The target is subunit Rpo4 of DNA-directed RNA polymerase from Thermoprotei, possibly a single domain of it: MSYEILEFHDVPAPIAKKLLEEFVSQISQRERIPDIIQSMLEYTKTISKCDSEKAEQLYTELKKMNLKEITIAMIINIRPKIVDELRTLLIFEDRIPDEEVLKEIIDLLDKYCPLET

The starting binder is a nanobody of 125 residues: QVQLVESGGGSVQAGGSLRLSCAASGNTSSLARMGWFRQGPGKEREGVASIFIVTGRTYYTDSVKGRFTISQDNAKNTIYLQMNSLKPEDTAMYFCAGSRNAYHPFSDPEYIDYWGRGTQVTVSS

This is the structural model for those sequences.
Amino acid sequence: MSYEILEFHDVPAPIAKKLLEEFVSQISQRERIPDIIQSMLEYTKTISKCDSEKAEQLYTELKKMNLKEITIAMIINIRPKIVDELRTLLIFEDRIPDEEVLKEIIDLLDKYCPLET
Amino acid sequence: QVQLVESGGGSVQAGGSLRLSCAASGNTSSLARMGWFRQGPGKEREGVASIFIVTGRTYYTDSVKGRFTISQDNAKNTIYLQMNSLKPEDTAMYFCAGSRNAYHPFSDPEYIDYWGRGTQVTVSS
């Protein structure tokens, strides 16, 4: 079997976990899950800070901020707590959003990926 | 597309209060921010207040802070502007505004995707 990479996307860990689970669900009825895939599942479960469905909703809202996919993935994976931490994740952006937009991003994180209390 | 319909304008004495409403209809799930602009006689249209629809975070221009409150009822796709302690300089046509993208400053009318028809507010001395 031959293949090539036609396209890739920067995918946050909670969303990657869901995609891997769906893939495993499709193949586990017919064959053993490869060790590399099992390791990827364990890794994404370990680093995920957010429910997969909530992360998808958050991704949709962050796309409205006109952020690049890599920036959105970093935001969801790192889960910054304050604006100053968030600013460090904007290195690939052409322009830094106004502070009111940065505060909105933190509020979106609080809504969809709440910190444990 | 989204349609925005304002209501609640009128005349009031200085120091009085009014509450504006703006109902959104159509593809309202596309909206990221809504808010209010105003245009006084001989002046440019200026941003007054805005709200991020998903989180409810609000923003106000300095001249109305502490006097005006923006709020929303997402079940009705409606935002409100409670205007207290009104002054004659608040006299203007008030426009409901909506944007699909939260990236650009809401205060800049060039980045607003949807406008209401406006409702007149007149504050007499």

The site on the target combines two helical stretches, Glu61 to Met65 and Glu100 to Tyr112, with the loop residues Asn66 and Arg95 to Asp98. Residues are numbered sequentially along each chain, with no antibody numbering scheme. Every structure and binding verdict here comes from calculation, not experiment.

At the start, the binder's Arg33 in CDR1 forms a salt bridge with target Glu100, CDR2 lies mainly along the second helical stretch, and CDR3 reaches the end of the first and the loops. Each mutant is made from, and compared with, the best design so far, called the template.

Q: What happens with tryptophan in place of Arg100 and phenylalanine in place of Tyr103, both in the binder's CDR3?

A: Predicted binding is essentially unchanged, and the template stays. Either side chain at position 100 only grazes target Lys64. Tyr103 rests on the target's Met65, Asn66 and Pro97 and hydrogen-bonds to the backbone of Arg95. Phenylalanine, lacking the hydroxyl, gives up that bond and lies against Met65, Arg95 and Pro97. The hydroxyl seems dispensable, although the two changes could offset each other.

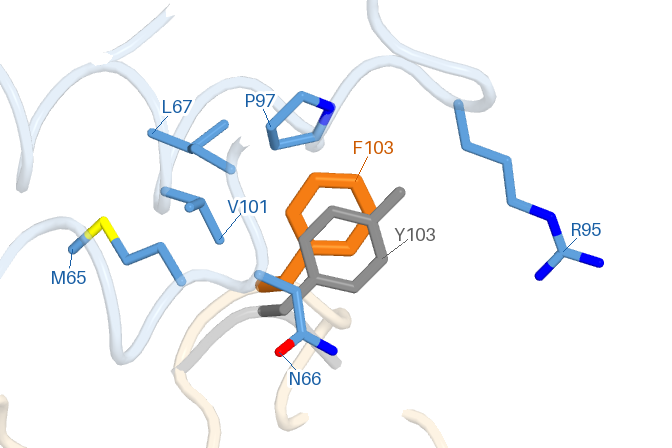
Phenylalanine in place of Tyr103 near target Met65, Arg95 and Pro97, with the old side chain gray, the new one orange and target residues blue. In every panel, a dashed line is a polar contact in that particular model; a bond that most other predictions lack is treated as absent in the text.

Q: How does lysine in place of Asn101 fare, together with phenylalanine in place of Tyr103?

A: The modelled interaction gets stronger, and this mutant becomes the template. Asn101 only brushes the target's Lys64, Met65 and Asn66, whereas the longer lysine settles against Lys64, perhaps through its hydrocarbon stem. Phe103 lies on target Met65 and Asn66, again without the bond to Arg95. Neither change is tested alone, so the credit belongs to the pair.

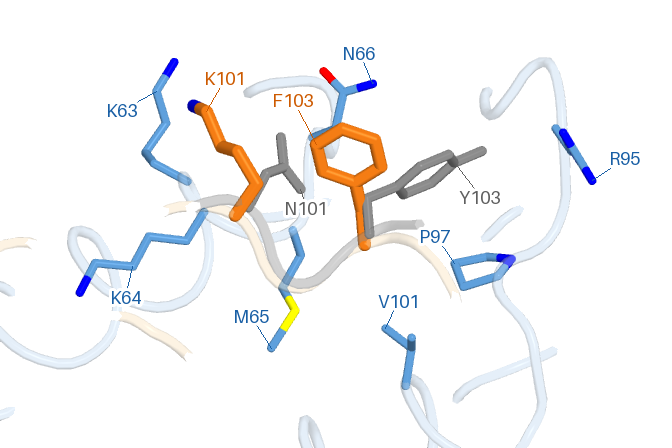
Lysine in place of Asn101 and phenylalanine in place of Tyr103, with target Lys64, Met65 and Asn66.

Q: In CDR2, what comes of valine in place of Phe52 and arginine in place of Thr55?

A: Predicted binding is sharply reduced, with no reliable placement of the binder, so both changes are dropped. In the template, Phe52 covers target Glu100 and Glu104, while Thr55 hydrogen-bonds to Glu104 and fits against Asp107 and Leu108. Valine may be too short to stand in for the ring, and arginine too long for the threonine's niche despite the acids nearby.

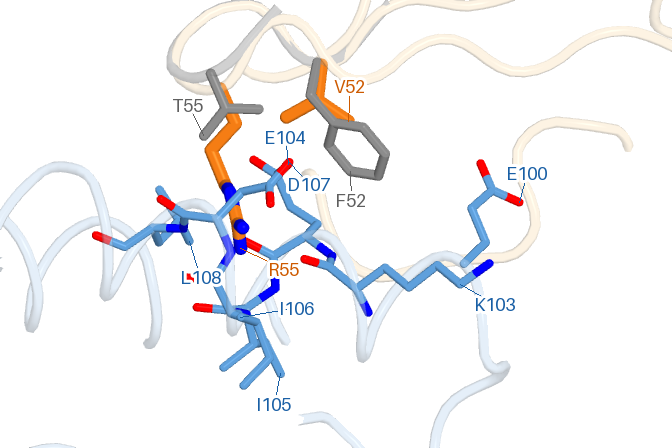
Valine in place of Phe52 and arginine in place of Thr55, overlaid on the template's pose near target Glu100, Glu104 and Asp107.

Q: What about glutamine in place of Ser30 in CDR1, with tyrosine in place of Thr55?

A: The calculation strongly disfavors this mutant and finds no trustworthy pose. Ser30 hardly meets target Lys64, so suspicion falls more on the loss of Thr55 and its bond to target Glu104. Both mutants that enlarge position 55 suggest limited room there, though each carries a second change.

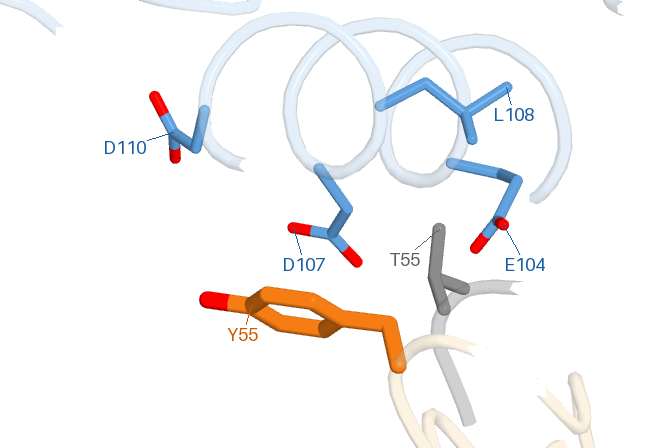
Tyrosine in place of Thr55, beside target Glu104, Asp107 and Leu108.

Q: What follows from isoleucine in place of Val54 and aspartate in place of Arg57?

A: The modelled interaction gets much weaker, and the binder's position becomes uncertain. Val54 nestles among the target's Glu61, Leu108, Lys111 and Tyr112, where even one more carbon might crowd. Arg57 lies along target Lys103 and forms a salt bridge with Asp107. Aspartate would face that acid with a like charge, a plausible but unisolated cause.

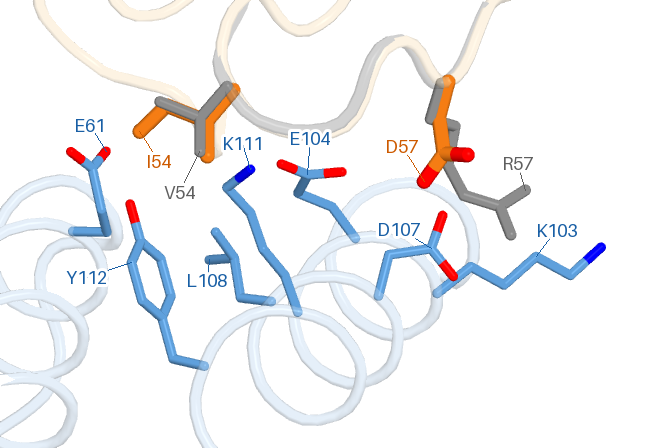
Isoleucine in place of Val54 and aspartate in place of Arg57, overlaid on the template's pose near target Lys103, Asp107, Leu108 and Tyr112.

Q: And lysine in place of Arg57, with serine in place of Tyr59?

A: Predicted binding is greatly reduced, and no dependable pose emerges. Lysine keeps the positive charge but lacks arginine's broad guanidinium group for pairing with target Asp107. Serine removes the ring that rests on target Glu100. Either loss could matter, but keeping the charge is not enough in this combination.

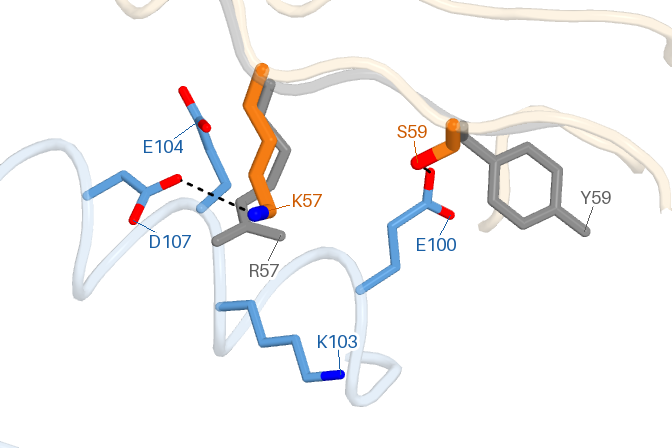
Lysine in place of Arg57 and serine in place of Tyr59, with target Glu100, Lys103 and Asp107.

Q: Back in CDR3, what does arginine in place of Pro105 do?

A: Predicted binding is improved, and the mutant takes over as template. Proline simply leans on target Asp98. Arginine contacts both Asp98 and Glu100, and its backbone hydrogen-bonds to Asp98. Unlike proline it has a backbone NH to offer, and its charge suits this acidic patch.

The neighbors adjust too. Binder Lys101 gains a hydrogen bond to the backbone of target Lys63, while Phe103 leaves target Met65, meets Ile96 and makes a backbone-to-backbone bond with Asp98. The benefit may therefore come from the whole loop settling differently.

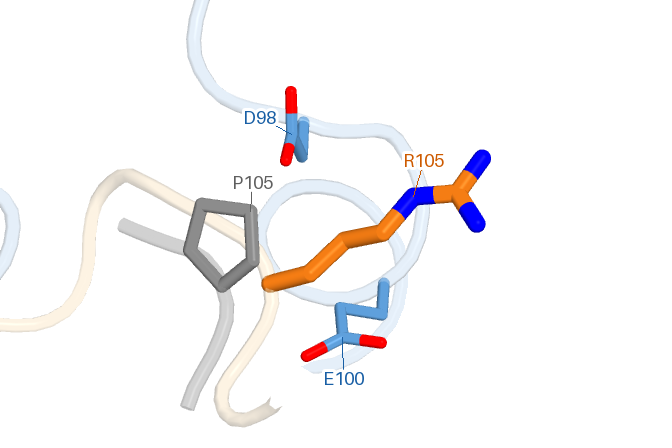
Arginine in place of Pro105, beside target Asp98 and Glu100.

Q: What is the effect of proline in place of Arg57?

A: The modelled interaction gets weaker, so arginine stays. The salt bridge to target Asp107 and the contact with Lys103 disappear, and proline only skims Glu104 and Asp107. Binder Phe106 also loses its backbone bond to target Glu100. This single change supports the idea that arginine's reach and charge matter here.

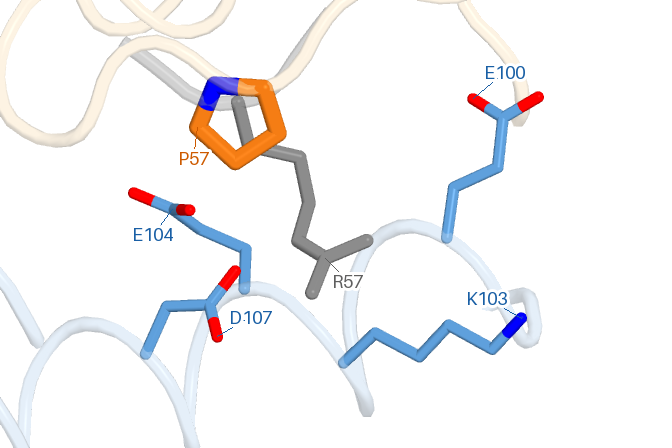
Proline in place of Arg57, with target Lys103, Glu104 and Asp107.

Q: How does the calculation treat leucine in place of Ser29, in CDR1?

A: Predicted binding is about the same, and the template stands. Both residues hydrogen-bond to target Lys64 through their backbone, which does not call for a particular side chain.

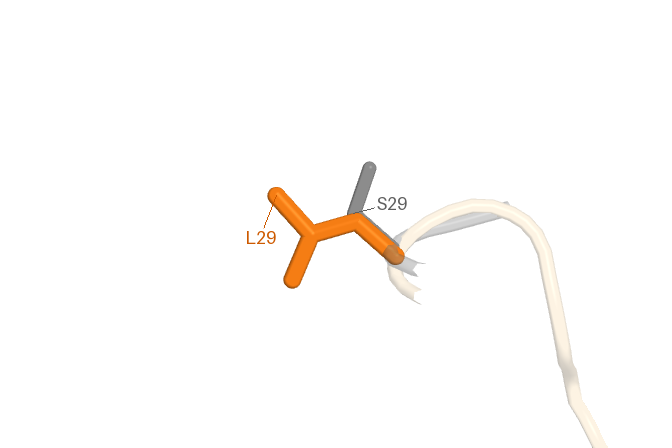
Leucine in place of Ser29, with no target residue near enough to draw.

Q: What results from aspartate in place of Ala32 and tryptophan in place of Val54?

A: This pair is heavily disfavored by the calculation, which cannot place the binder with confidence. Ala32 sits against target Lys64, and aspartate would put a charge into that close contact, albeit a complementary one. Tryptophan is probably too bulky for the valine's seat by target Leu108 and Tyr112, but the two effects cannot be separated.

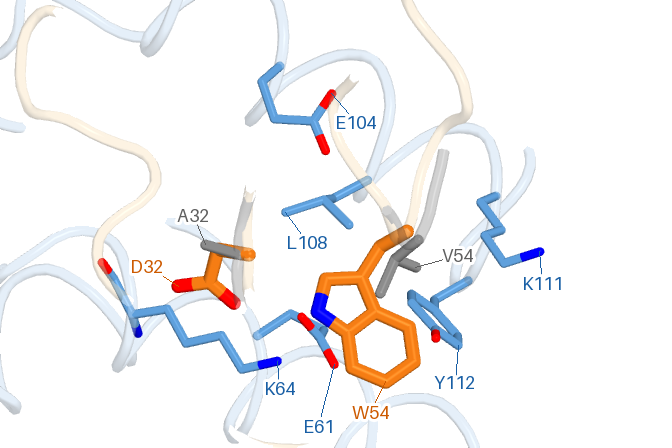
Aspartate in place of Ala32 and tryptophan in place of Val54, overlaid on the template's pose near target Lys64, Leu108 and Tyr112.

Q: What happens with leucine in place of Ala102, in CDR3?

A: Predicted binding is reduced, and alanine is kept. Leucine preserves the backbone-to-backbone bond with target Lys64 and the contacts with Met65 and Val101, and binder Arg105 even gains a salt bridge to target Asp98. However, CDR1 lets go of target Lys64: the backbone bonds from Ser29 and Leu31 vanish, as does the Ala32 contact. The extra bulk may lever that loop away.

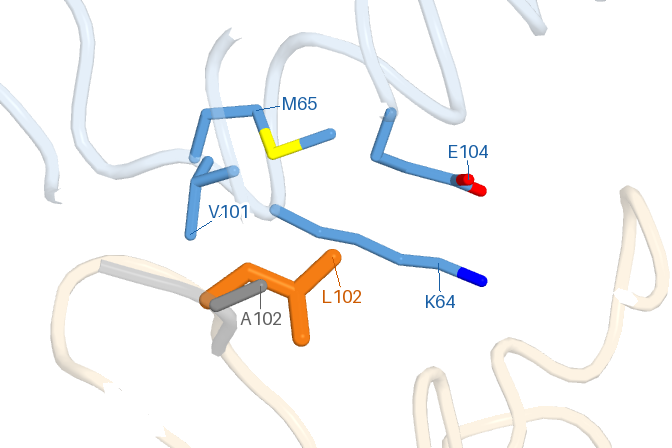
Leucine in place of Ala102, among target Lys64, Met65 and Val101.

Q: What about arginine in place of Ser29?

A: The modelled interaction is effectively unchanged, so serine remains. The backbone bond to target Lys64 persists, as it does with leucine. Small, greasy and charged residues behave alike here, suggesting that this side chain contributes little.

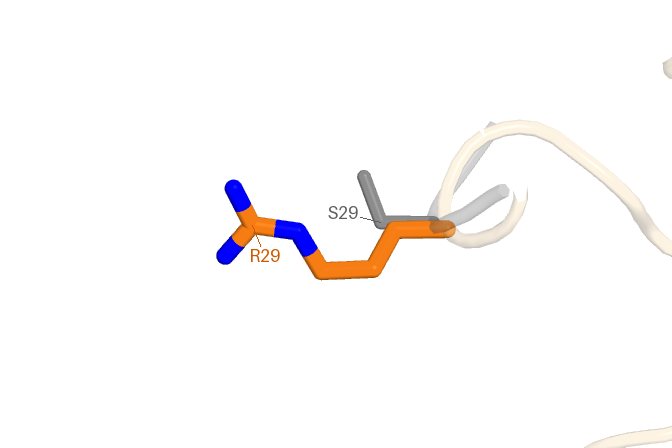
Arginine in place of Ser29, with no target residue within drawing range.

Q: In CDR3, what comes of valine in place of Ser99 and glycine in place of His104?

A: The calculation favors this mutant, which becomes the template. Position 99 has no lasting contact with the target in either form, and position 104 stays at the fringe of target Asp98, Glu100 and Val101. Elsewhere, binder Phe52 gains contact with target Glu100 and binder Lys101 with target Asn66, while Arg105 loses its backbone bond to target Asp98. These contacts do not clearly explain the gain. An altered loop shape is possible, and neither change can be credited alone.

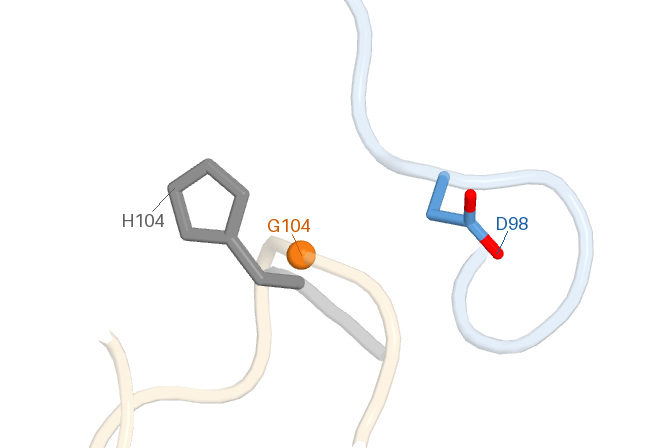
Glycine in place of His104, near target Asp98.

Q: How does leucine in place of Phe52 fare?

A: Predicted binding is drastically reduced, leaving no credible pose, and phenylalanine stays. Its ring spans the target's Glu100, Val101 and Glu104. Leucine is also hydrophobic, but smaller and not flat. With no second change to blame, and in keeping with the valine mutant, the broad aromatic face appears important.

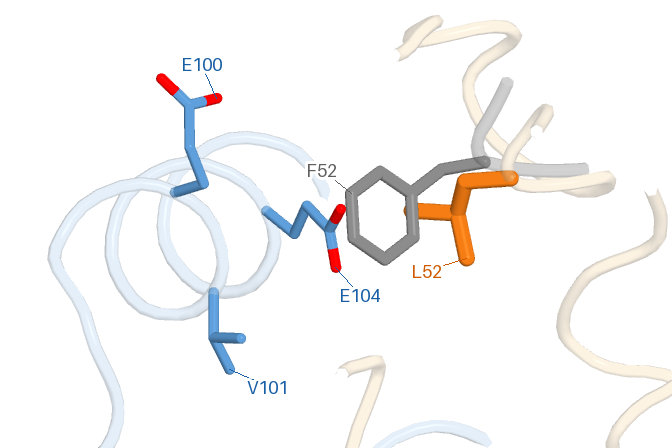
Leucine in place of Phe52, facing target Glu100, Val101 and Glu104.

Q: What follows from tyrosine in place of Ser30 and arginine in place of Phe106?

A: The modelled interaction gets far weaker, and neither change is kept. Tyrosine, like serine, scarcely reaches target Lys64. Arg106 trades the phenylalanine's backbone bond to target Glu100 for packing and a salt bridge with that residue, while binder Ala102 loses contact with target Val101. The contacts do not account for so large a drop, but a new salt bridge evidently guarantees nothing.

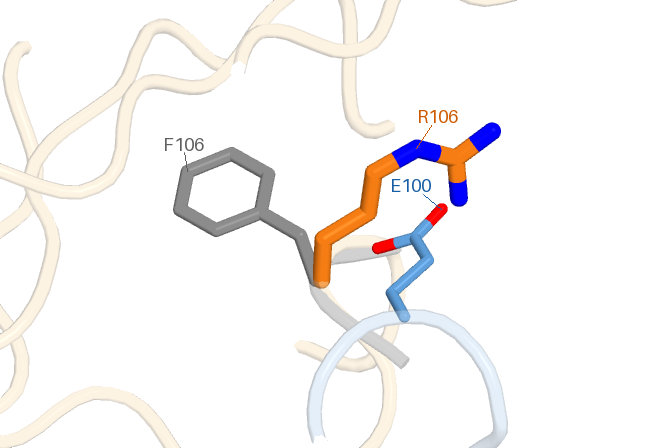
Arginine in place of Phe106, beside target Glu100.

Q: What does proline in place of Phe103 do?

A: It is disfavored by the calculation, and the template stands. Phe103 lies across the target's Asn66, Arg95, Ile96 and Pro97 and bonds backbone to backbone with Asp98. Proline, with no aromatic ring or backbone NH, only grazes Asn66 and Pro97. Binder Phe52 picks up target Met65 but loses Glu100, and the links from binder Ala102 to target Val101 and from binder Phe106 to target Glu100 also go. The disturbance seems to spread beyond the changed position.

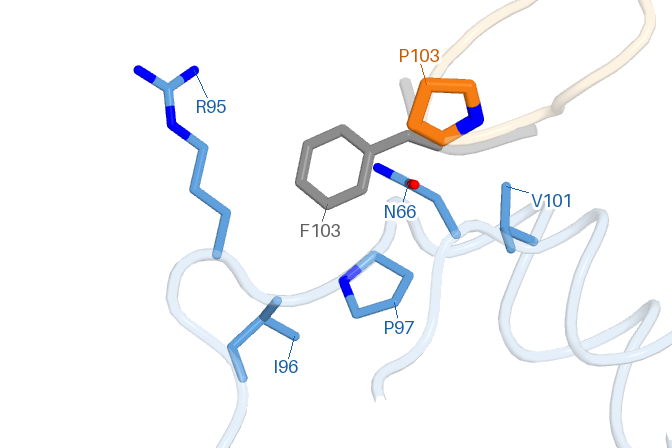
Proline in place of Phe103, with target Asn66, Arg95, Ile96 and Pro97.

The best design overall carries Val99, Lys101, Phe103, Gly104 and Arg105, all in CDR3. Its predicted binding is greatly improved over the start, and its interface is modelled with confidence.

Its sequence is: QVQLVESGGGSVQAGGSLRLSCAASGNTSSLARMGWFRQGPGKEREGVASIFIVTGRTYYTDSVKGRFTISQDNAKNTIYLQMNSLKPEDTAMYFCAGVRKAFGRFSDPEYIDYWGRGTQVTVSS

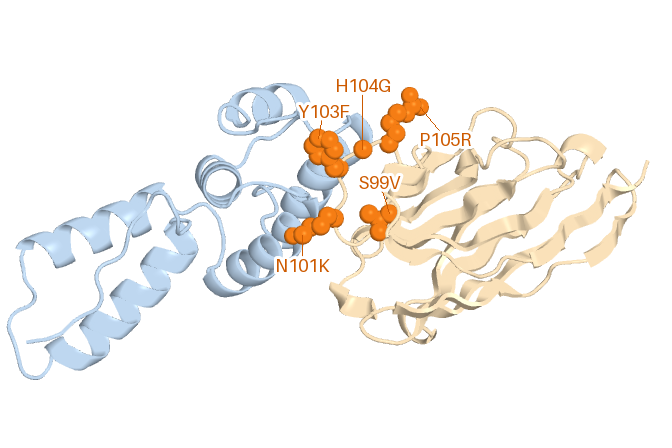
The whole final complex, with the target pale blue, the binder pale orange and the side chains that differ from the start as orange spheres.

Against the target's Glu100 to Tyr112 helix, the predictions favor keeping the binder's original residues: aromatic Phe52 over Glu100, Val101 and Glu104, compact Val54 by Leu108 and Tyr112, small polar Thr55 bonded to Glu104, and Arg57 paired with Asp107. Binder Arg33 and Tyr59 also engage target Glu100. Single changes support the choices at 52 and 57, while those at 54, 55 and 59 rest on paired changes.

In CDR3, the predictions favor a small Ala102 beside target Lys64, an aromatic ring at 103 over the target's Arg95 to Pro97 loop, and arginine over proline at 105 near target Asp98. Lys101, Val99 and Gly104 are favored as parts of pairs, and binder position 29 tolerates varied side chains. The calculations argue against shrinking Phe52, enlarging Ala102 and putting proline at 57 or 103. More tentatively, they warn against added bulk at 54 or 55, an acid at 57, and giving up Phe106 for the sake of a salt bridge.